# Mutating a nanobody against a cyanobacterial DUF2949 protein

The target was a DUF2949 domain-containing protein from Cyanophyceae: MQPTLQTVIQPTSQPTSQPTLQQRLVKFLEHDLSIPTSAINMGLRQQEQSAPLPDNLLPMVLWQYGLITIEQLDQVFDWMEKA

The starting binder was this nanobody, numbered sequentially along its chain: QVQLVESGGGMVQPGGSLRLSCAASGFTFSDSPMSWVRRAPGKGPEWVSVILPRGGRTSYADSVEGRFTISRDNAKNTLYLQMNSLKPEDTALYYCARWGPPDEEGGLPYWGQGTQVTVSS

Modelled complex:
């Protein structure tokens, strides 16, 4: 039986004057890659349902569910390295 | 049949280094995103790092960024994790994991058996 990818890391939203990584990532997906909000929301729901994954894995969930292409996944990772 | 075999674990003092390897077979390694995941004593799995199929595109958990480097050799079907500046909190069983495409049965990444890393003075 394969182990389940679950983490004990709880998602947190820190009150800051700067946007979180997740907020910036969602903006990049919507505005720069034109990913529909409904697809992004589906990915966020899947990320939260069994155990929270770190925010920087949202693109992997989107790719795994066929909501973005491998080329778009590459673009997100390139963006994350610069952000 | 997918197989992932981790190696390179051991005991090391704080501040030391280790390099983990994962031999992969049974799938097209060069087409698969790969990850390292760890499970510390008494805790659930924690994602450590991910690398995209063609290399160069990586991401890390905050707790290891700057100390760990994920890499892959697609010609050898091998994934690596270079771990530097090791701390006692890095003590864990480290798993190699494959992200499968959305149309594969099972849904979750495949896991190896794990290799033990113990950091203690």
């Amino acid at each position: 039986m394969q182990p389940t990818l679950q983490t004990v890391i709880q998602p947190t939203s820190q009150p800051t004057s700067q946007p979180t990584l997740q907020q910036r990532l969602v903006k990049f997906l919507e505005h720069d890659l034109s990913i529909p909000t409904s697809a992004i929301n589906m990915g966020l729901r899947q990320q939260e349902q069994s155990a929270p994954l770190p925010d920087n894995l949202l693109p992997m969930v989107l790719w795994q569910y066929g909501l973005i292409t491998i080329e778009q996944l590459d673009q997100v990772f390139d963006w994350m390295e610069k952000a | 049949q997918v197989q992932l075999v981790e190696s390179g674990g051991g005991m090391v003092q704080p501040g030391g280094s280790l390099r983990l390897s994962c031999a992969a077979s049974g799938f097209t390694f060069s087409d698969s995103p790969m990850s390292w995941v760890r499970r510390a004593p008494g805790k659930g799995p924690e994602w450590v790092s991910v690398i995209l199929p063609r290399g160069g595109r990586t991401s890390y958990a905050d707790s290891v960024e700057g100390r760990f480097t994920i890499s892959r050799d697609n010609a050898k079907n091998t994934l690596y994790l270079q771990m530097n500046s090791l701390k006692p909190e890095d003590t864990a069983l480290y798993y190699c994991a494959r992200w499968g495409p959305p149309d594969e049965e099972g849904g979750l990444p495949y896991w190896g058996q794990g290799t033990q890393v113990t950091v203690s003075s």

Every structure and effect reported here was predicted by a model, not measured.

Step 1. Mutating the binder's arginine 57 to phenylalanine, in CDR2, had a large negative predicted effect. Arg57 had lain against target Phe77 and formed a salt bridge with target Asp78, whereas the mutant could not be placed reliably. A phenyl ring cannot pair with a carboxylate, so the lost charge probably contributed.

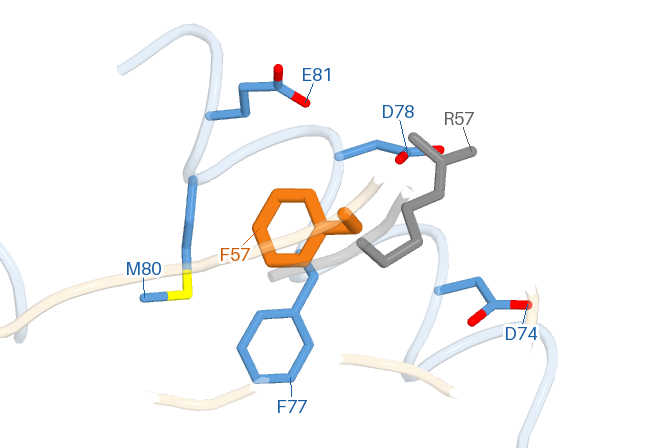
Arginine 57 to phenylalanine near target Asp74, Phe77 and Asp78, with the old side chain gray, the new one orange and target residues blue. In every panel, a dashed line is a polar contact in that particular model; only those that persist from model to model count as bonds in the text.

Step 2. With proline 33 to phenylalanine in CDR1 and proline 102 to isoleucine in CDR3, the nanobody was far less likely to bind, by the model. Pro33 had touched target Met60 and Trp63, and Pro102 target Gln64 and Tyr65. No dependable complex emerged. Added bulk or lost loop rigidity may have been responsible, at either site.

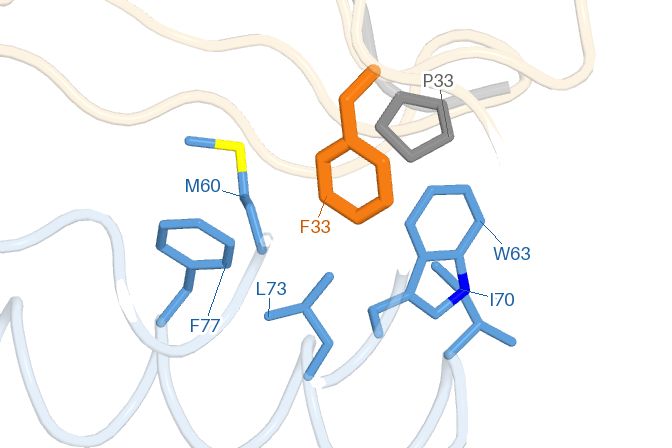
Proline 33 to phenylalanine, with target Met60, Trp63 and Ile70.

Step 3. Two CDR2 mutations, leucine 52 to phenylalanine and arginine 57 to asparagine, gave a strongly negative prediction. Binder Leu52 had nestled against Leu73, Asp74 and Phe77 on a target helix, but the mutant's position was uncertain. The ring may have crowded that patch, and neutral asparagine could not replace the salt bridge.

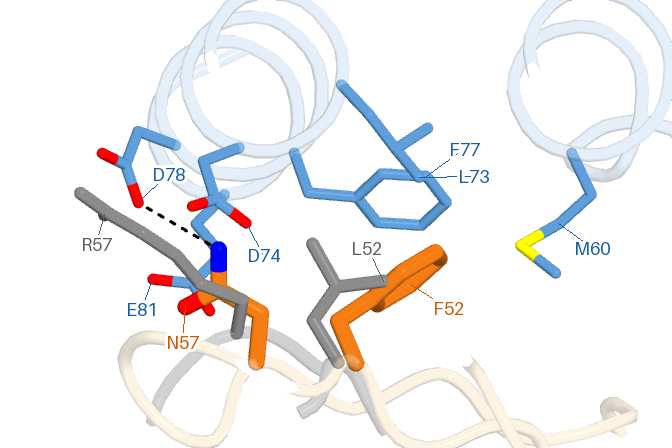
Leucine 52 to phenylalanine and arginine 57 to asparagine, with target Leu73, Asp74, Phe77 and Asp78.

Step 4. Proline 109 to valine, in CDR3, had a positive predicted effect and gave the best design so far. Both residues only grazed target Gln64, but the binder shifted. Its backbone hydrogen bond to Gln64 passed from Gly107 to Leu108, and its Pro102 exchanged target Tyr65 for Trp63. Removing proline's backbone constraint plausibly let the loop settle differently.

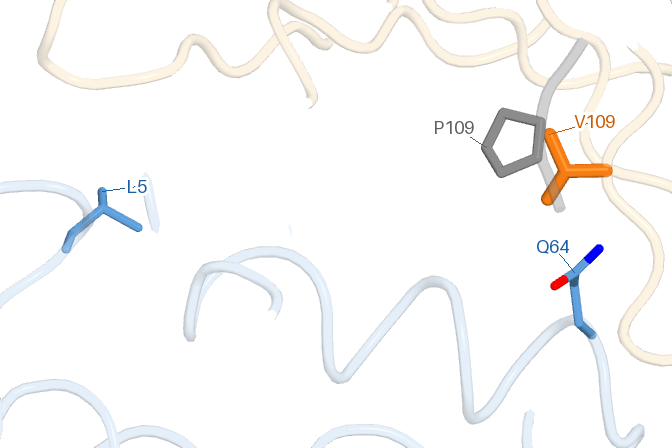
Proline 109 to valine, with target Leu5 and Gln64.

Step 5. The CDR2 mutation leucine 52 to asparagine made binding far less likely, by the model. Leucine's contacts with target Leu73, Asp74 and Phe77 gave way to an unresolved arrangement. Because asparagine is similar in size but polar, the result suggested a need for hydrocarbon at this spot.

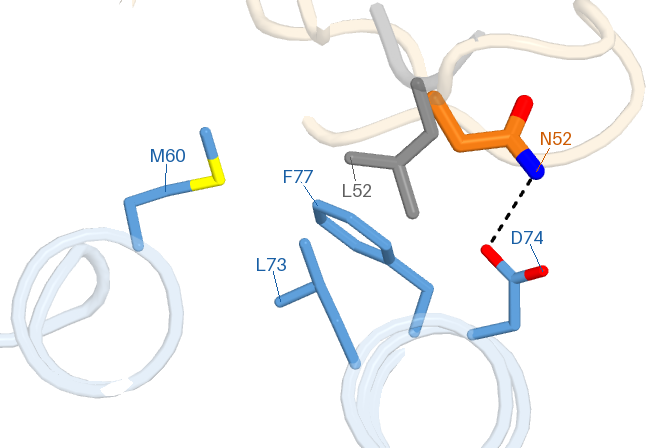
Leucine 52 to asparagine, with target Met60, Leu73, Asp74 and Phe77.

Step 6. For leucine 52 to tyrosine in CDR2 with leucine 108 to lysine in CDR3, the predicted effect was strongly negative. Leu52 had met target Leu73 and Phe77, while the backbone of Leu108 had bonded to target Gln64. The model found no convincing fit, and the cost of a larger ring could not be separated from that of a new charge.

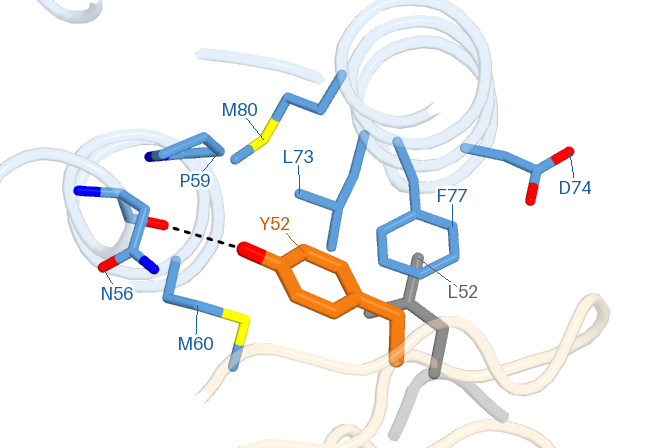
Leucine 52 to tyrosine, with target Met60, Leu73 and Phe77.

Step 7. Changing tryptophan 99 to leucine, in CDR3, left the nanobody much less likely to bind, by the model. The indole had spanned target Leu57, Met60 and Gln64, and without it no binding mode was well defined. Leucine is also hydrophobic but probably lacked the reach and flat face to cover this surface.

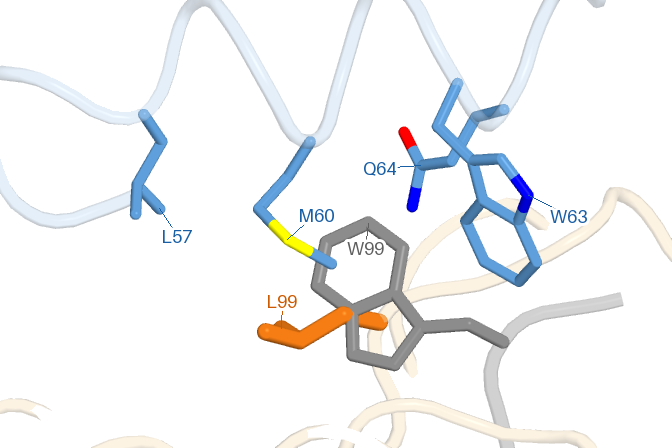
Tryptophan 99 to leucine, with target Leu57, Met60 and Gln64.

Step 8. Arginine 57 to tryptophan in CDR2 and tryptophan 99 to tyrosine in CDR3 together had a large negative predicted effect. The pair removed the charge facing target Asp78 and shrank the ring over target Leu57 and Met60. No trustworthy structure resulted. The outcome echoed earlier losses of Arg57, although neither mutation was isolated here.

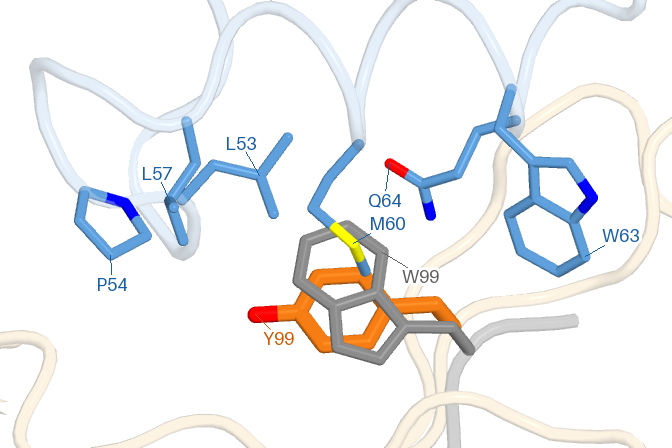
Tryptophan 99 to tyrosine, with target Leu57, Met60, Trp63 and Gln64.

Step 9. In CDR3, tryptophan 99 to phenylalanine with valine 109 to asparagine made binding less likely, by the model. Phe99 kept target Met60 but lost Leu57 and Gln64. Asn109 gained a hydrogen bond to target Gln64, yet the backbone of binder Gly100 lost its own, and binder Pro102 left target Trp63 and Gly66. The new bond apparently did not repay these losses.

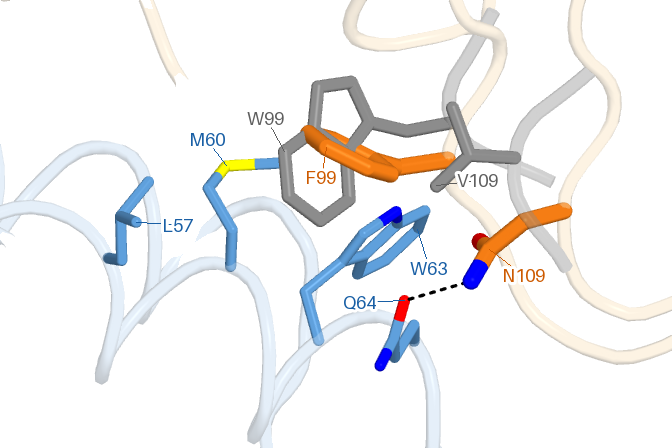
Tryptophan 99 to phenylalanine and valine 109 to asparagine, with target Leu57, Met60 and Gln64.

Step 10. The CDR3 mutations glycine 100 to lysine and valine 109 to phenylalanine had a positive predicted effect, and both were carried forward. Lys100 kept glycine's backbone hydrogen bond to target Gln64, while Phe109 traded valine's faint touch there for no lasting contact. Elsewhere, binder Leu108 reached target Leu53 and binder Ser59 met target Phe77. The benefit therefore seemed indirect, perhaps arising from loop shape.

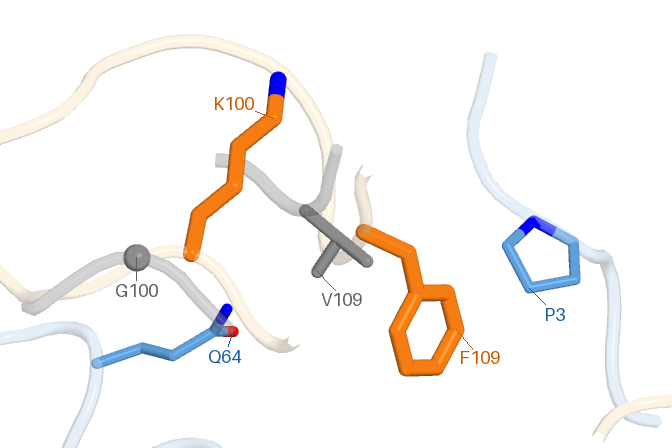
Glycine 100 to lysine and valine 109 to phenylalanine, with target Pro3 and Gln64.

Step 11. After leucine 52 to proline in CDR2 and glycine 107 to alanine in CDR3, binding was far less likely, by the model. Leu52 had rested on target Leu73 and Phe77, and Gly107 had only brushed target Gln64. The mutant had no clear placement. Both mutations restrict the backbone, and proline probably also sacrificed leucine's hydrophobic reach.

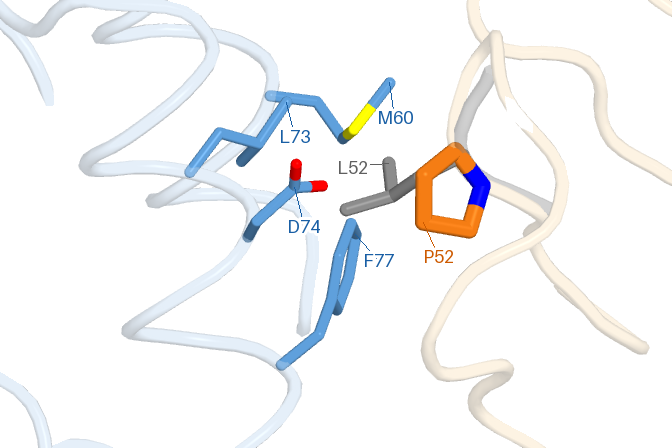
Leucine 52 to proline, with target Met60, Leu73 and Phe77.

Step 12. The predicted effect of arginine 57 to serine, in CDR2, was negative. In the best design so far, Arg57 formed salt bridges with target Asp74, Asp78 and Glu81 and lay against Phe77. Serine retained only the Phe77 contact. This acidic patch appeared to favor a long, positively charged partner.

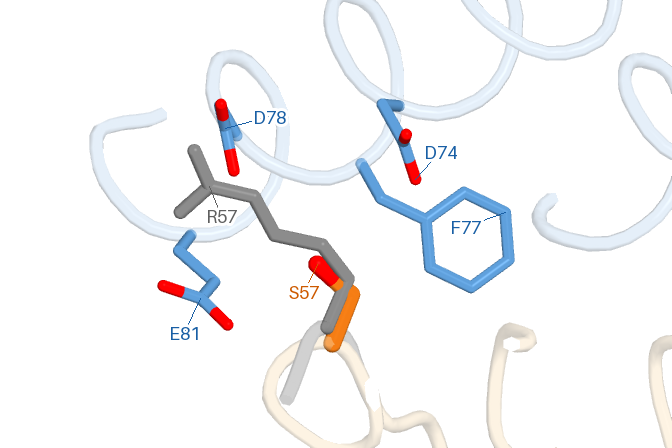
Arginine 57 to serine, with target Asp74, Phe77, Asp78 and Glu81.

Step 13. On its own, tryptophan 99 to phenylalanine in CDR3 made the nanobody less likely to bind, by the model. The smaller ring held target Met60 and Gln64 but no longer reached Leu57. New contacts from binder Leu52 and Arg57 to target Asp74 did not compensate. Phenylalanine lacks both the indole's breadth and its polar group, and either might have mattered.

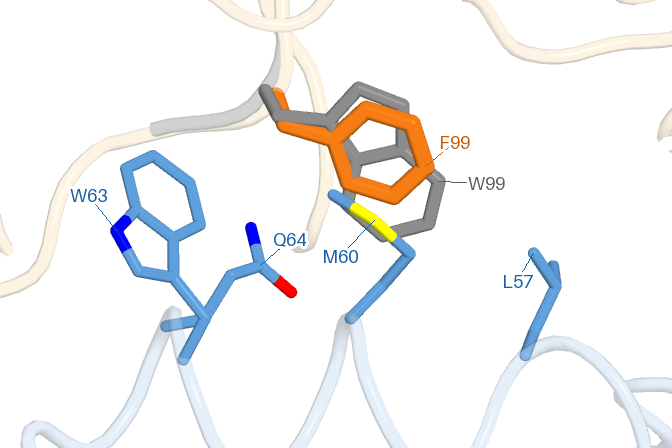
Tryptophan 99 to phenylalanine, with target Leu57, Met60 and Gln64.

Step 14. Proline 101 to histidine and proline 102 to tryptophan, in CDR3, made binding more likely, by the model, and both entered the best design so far. His101 preserved the contact with target Trp63. Where Pro102 had touched target Trp63, Gln64 and Gly66, Trp102 lay against Gln64 and Tyr65 and made a backbone-to-backbone hydrogen bond with Gln64. Binder Leu108 also moved from target Leu53 onto Gln64 and Tyr65. Unlike proline, tryptophan offers a backbone NH and a broad ring, which may have helped, but the gain belonged to the pair.

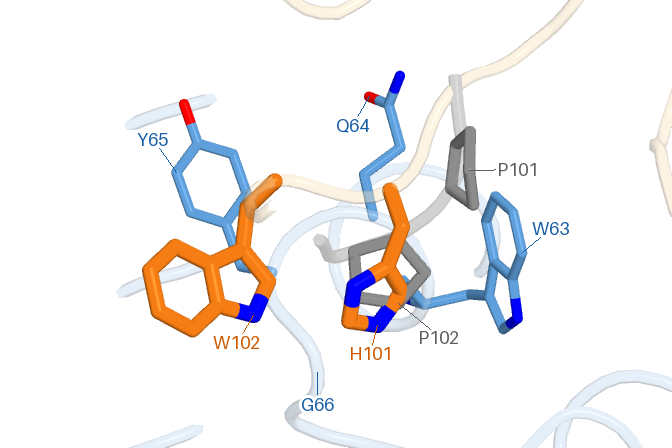
Proline 101 to histidine and proline 102 to tryptophan, with target Trp63, Gln64, Tyr65 and Gly66.

Step 15. Leucine 52 to tyrosine, alone in CDR2, had a large negative predicted effect. Tyr52 kept target Met60 and Phe77 but lost Leu73. Its neighbors suffered too: binder Val50 parted from target Met60 and Phe77, and binder Pro53 from target Ile70. The larger ring seemed to pry CDR2 from the hydrophobic surface.

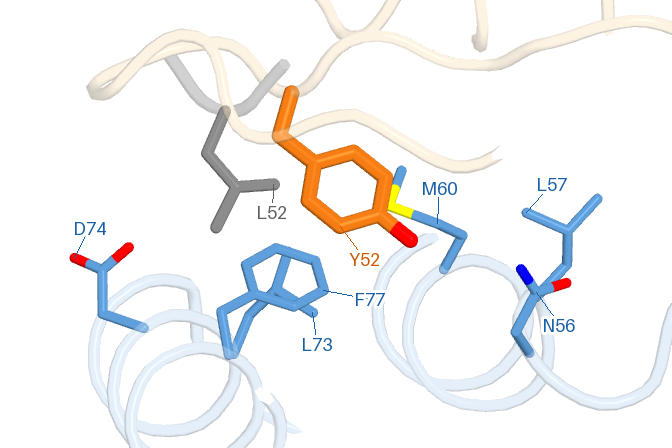
Leucine 52 to tyrosine, with target Met60, Leu73, Asp74 and Phe77.

Step 16. With tryptophan 99 to tyrosine in CDR3, the predicted effect was positive, and the mutation was kept. Like phenylalanine in step 13, tyrosine held target Met60 and Gln64 and lost Leu57, so its own contacts did not explain the difference. The binder shifted, however. Its framework Val37 and Trp47 met target Leu53, and Trp47 gained a backbone hydrogen bond to target Asp55, while its Ser59 lost a hydrogen bond to target Asn56. Closer engagement of this target loop may have supplied the gain.

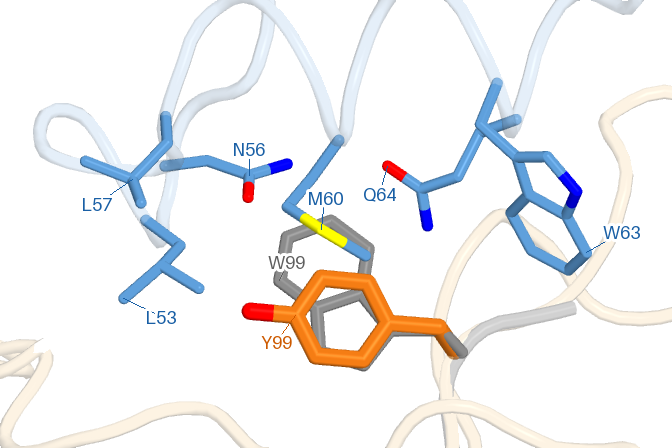
Tryptophan 99 to tyrosine, with target Leu53, Leu57, Met60 and Gln64.

Step 17. Combining serine 59 to leucine in CDR2 with lysine 100 to histidine in CDR3 made binding far less likely, by the model. Serine had only skimmed target Leu57 and Phe77, whereas leucine pressed against Phe77 and Met80. But His100 lacked the backbone hydrogen bond to target Gln64, and binder Trp47 lost its hold on target Leu53 and Asp55. Added local packing apparently could not offset the wider disruption.

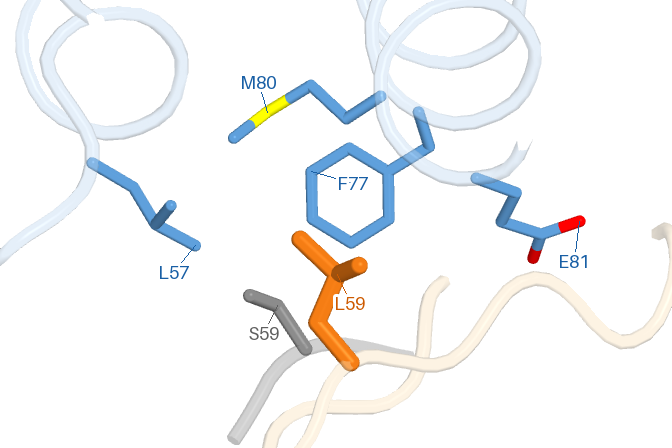
Serine 59 to leucine, with target Leu57, Phe77 and Met80.

The best design overall came from step 16 and was far more likely to bind than the start, by the model, with a confidently predicted interface. Its mutations all lay in CDR3: tryptophan 99 to tyrosine, glycine 100 to lysine, proline 101 to histidine, proline 102 to tryptophan and, by way of valine, proline 109 to phenylalanine.

Its sequence was: QVQLVESGGGMVQPGGSLRLSCAASGFTFSDSPMSWVRRAPGKGPEWVSVILPRGGRTSYADSVEGRFTISRDNAKNTLYLQMNSLKPEDTALYYCARYKHWDEEGGLFYWGQGTQVTVSS

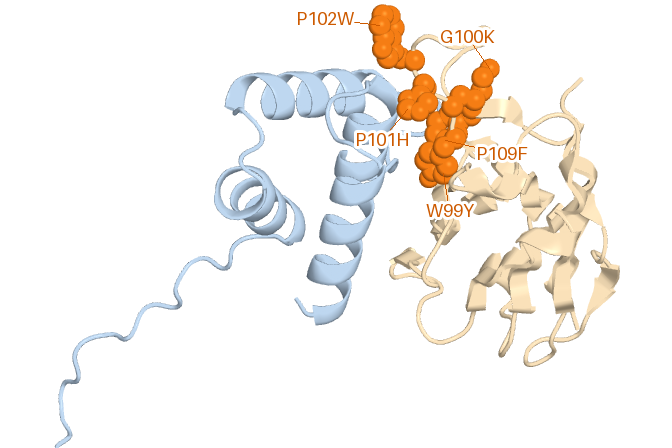
The whole final complex, with the target pale blue, the binder pale orange and side chains that differ from the start as orange spheres.

Against this target, the predictions favored keeping CDR2 intact, with an aliphatic leucine at binder position 52 against target Met60, Leu73 and Phe77, and a positively charged arginine at 57 facing target Asp74 and Asp78. In CDR3, they favored tyrosine, or else tryptophan, at 99 over target Met60 and Gln64, and the aromatic pair His101 and Trp102 beside target Trp63 and Tyr65. The preferred loop offered backbone hydrogen bonds to target Gln64 from positions 100, 102 and 108, while the binder's hydrophobic Val37, Trp47 and Phe109 gathered around target Leu53. The predictions argued against polar or bulky aromatic residues at 52, uncharged residues at 57, leucine or phenylalanine at 99, and new side-chain contacts gained at the expense of backbone bonds to target Gln64.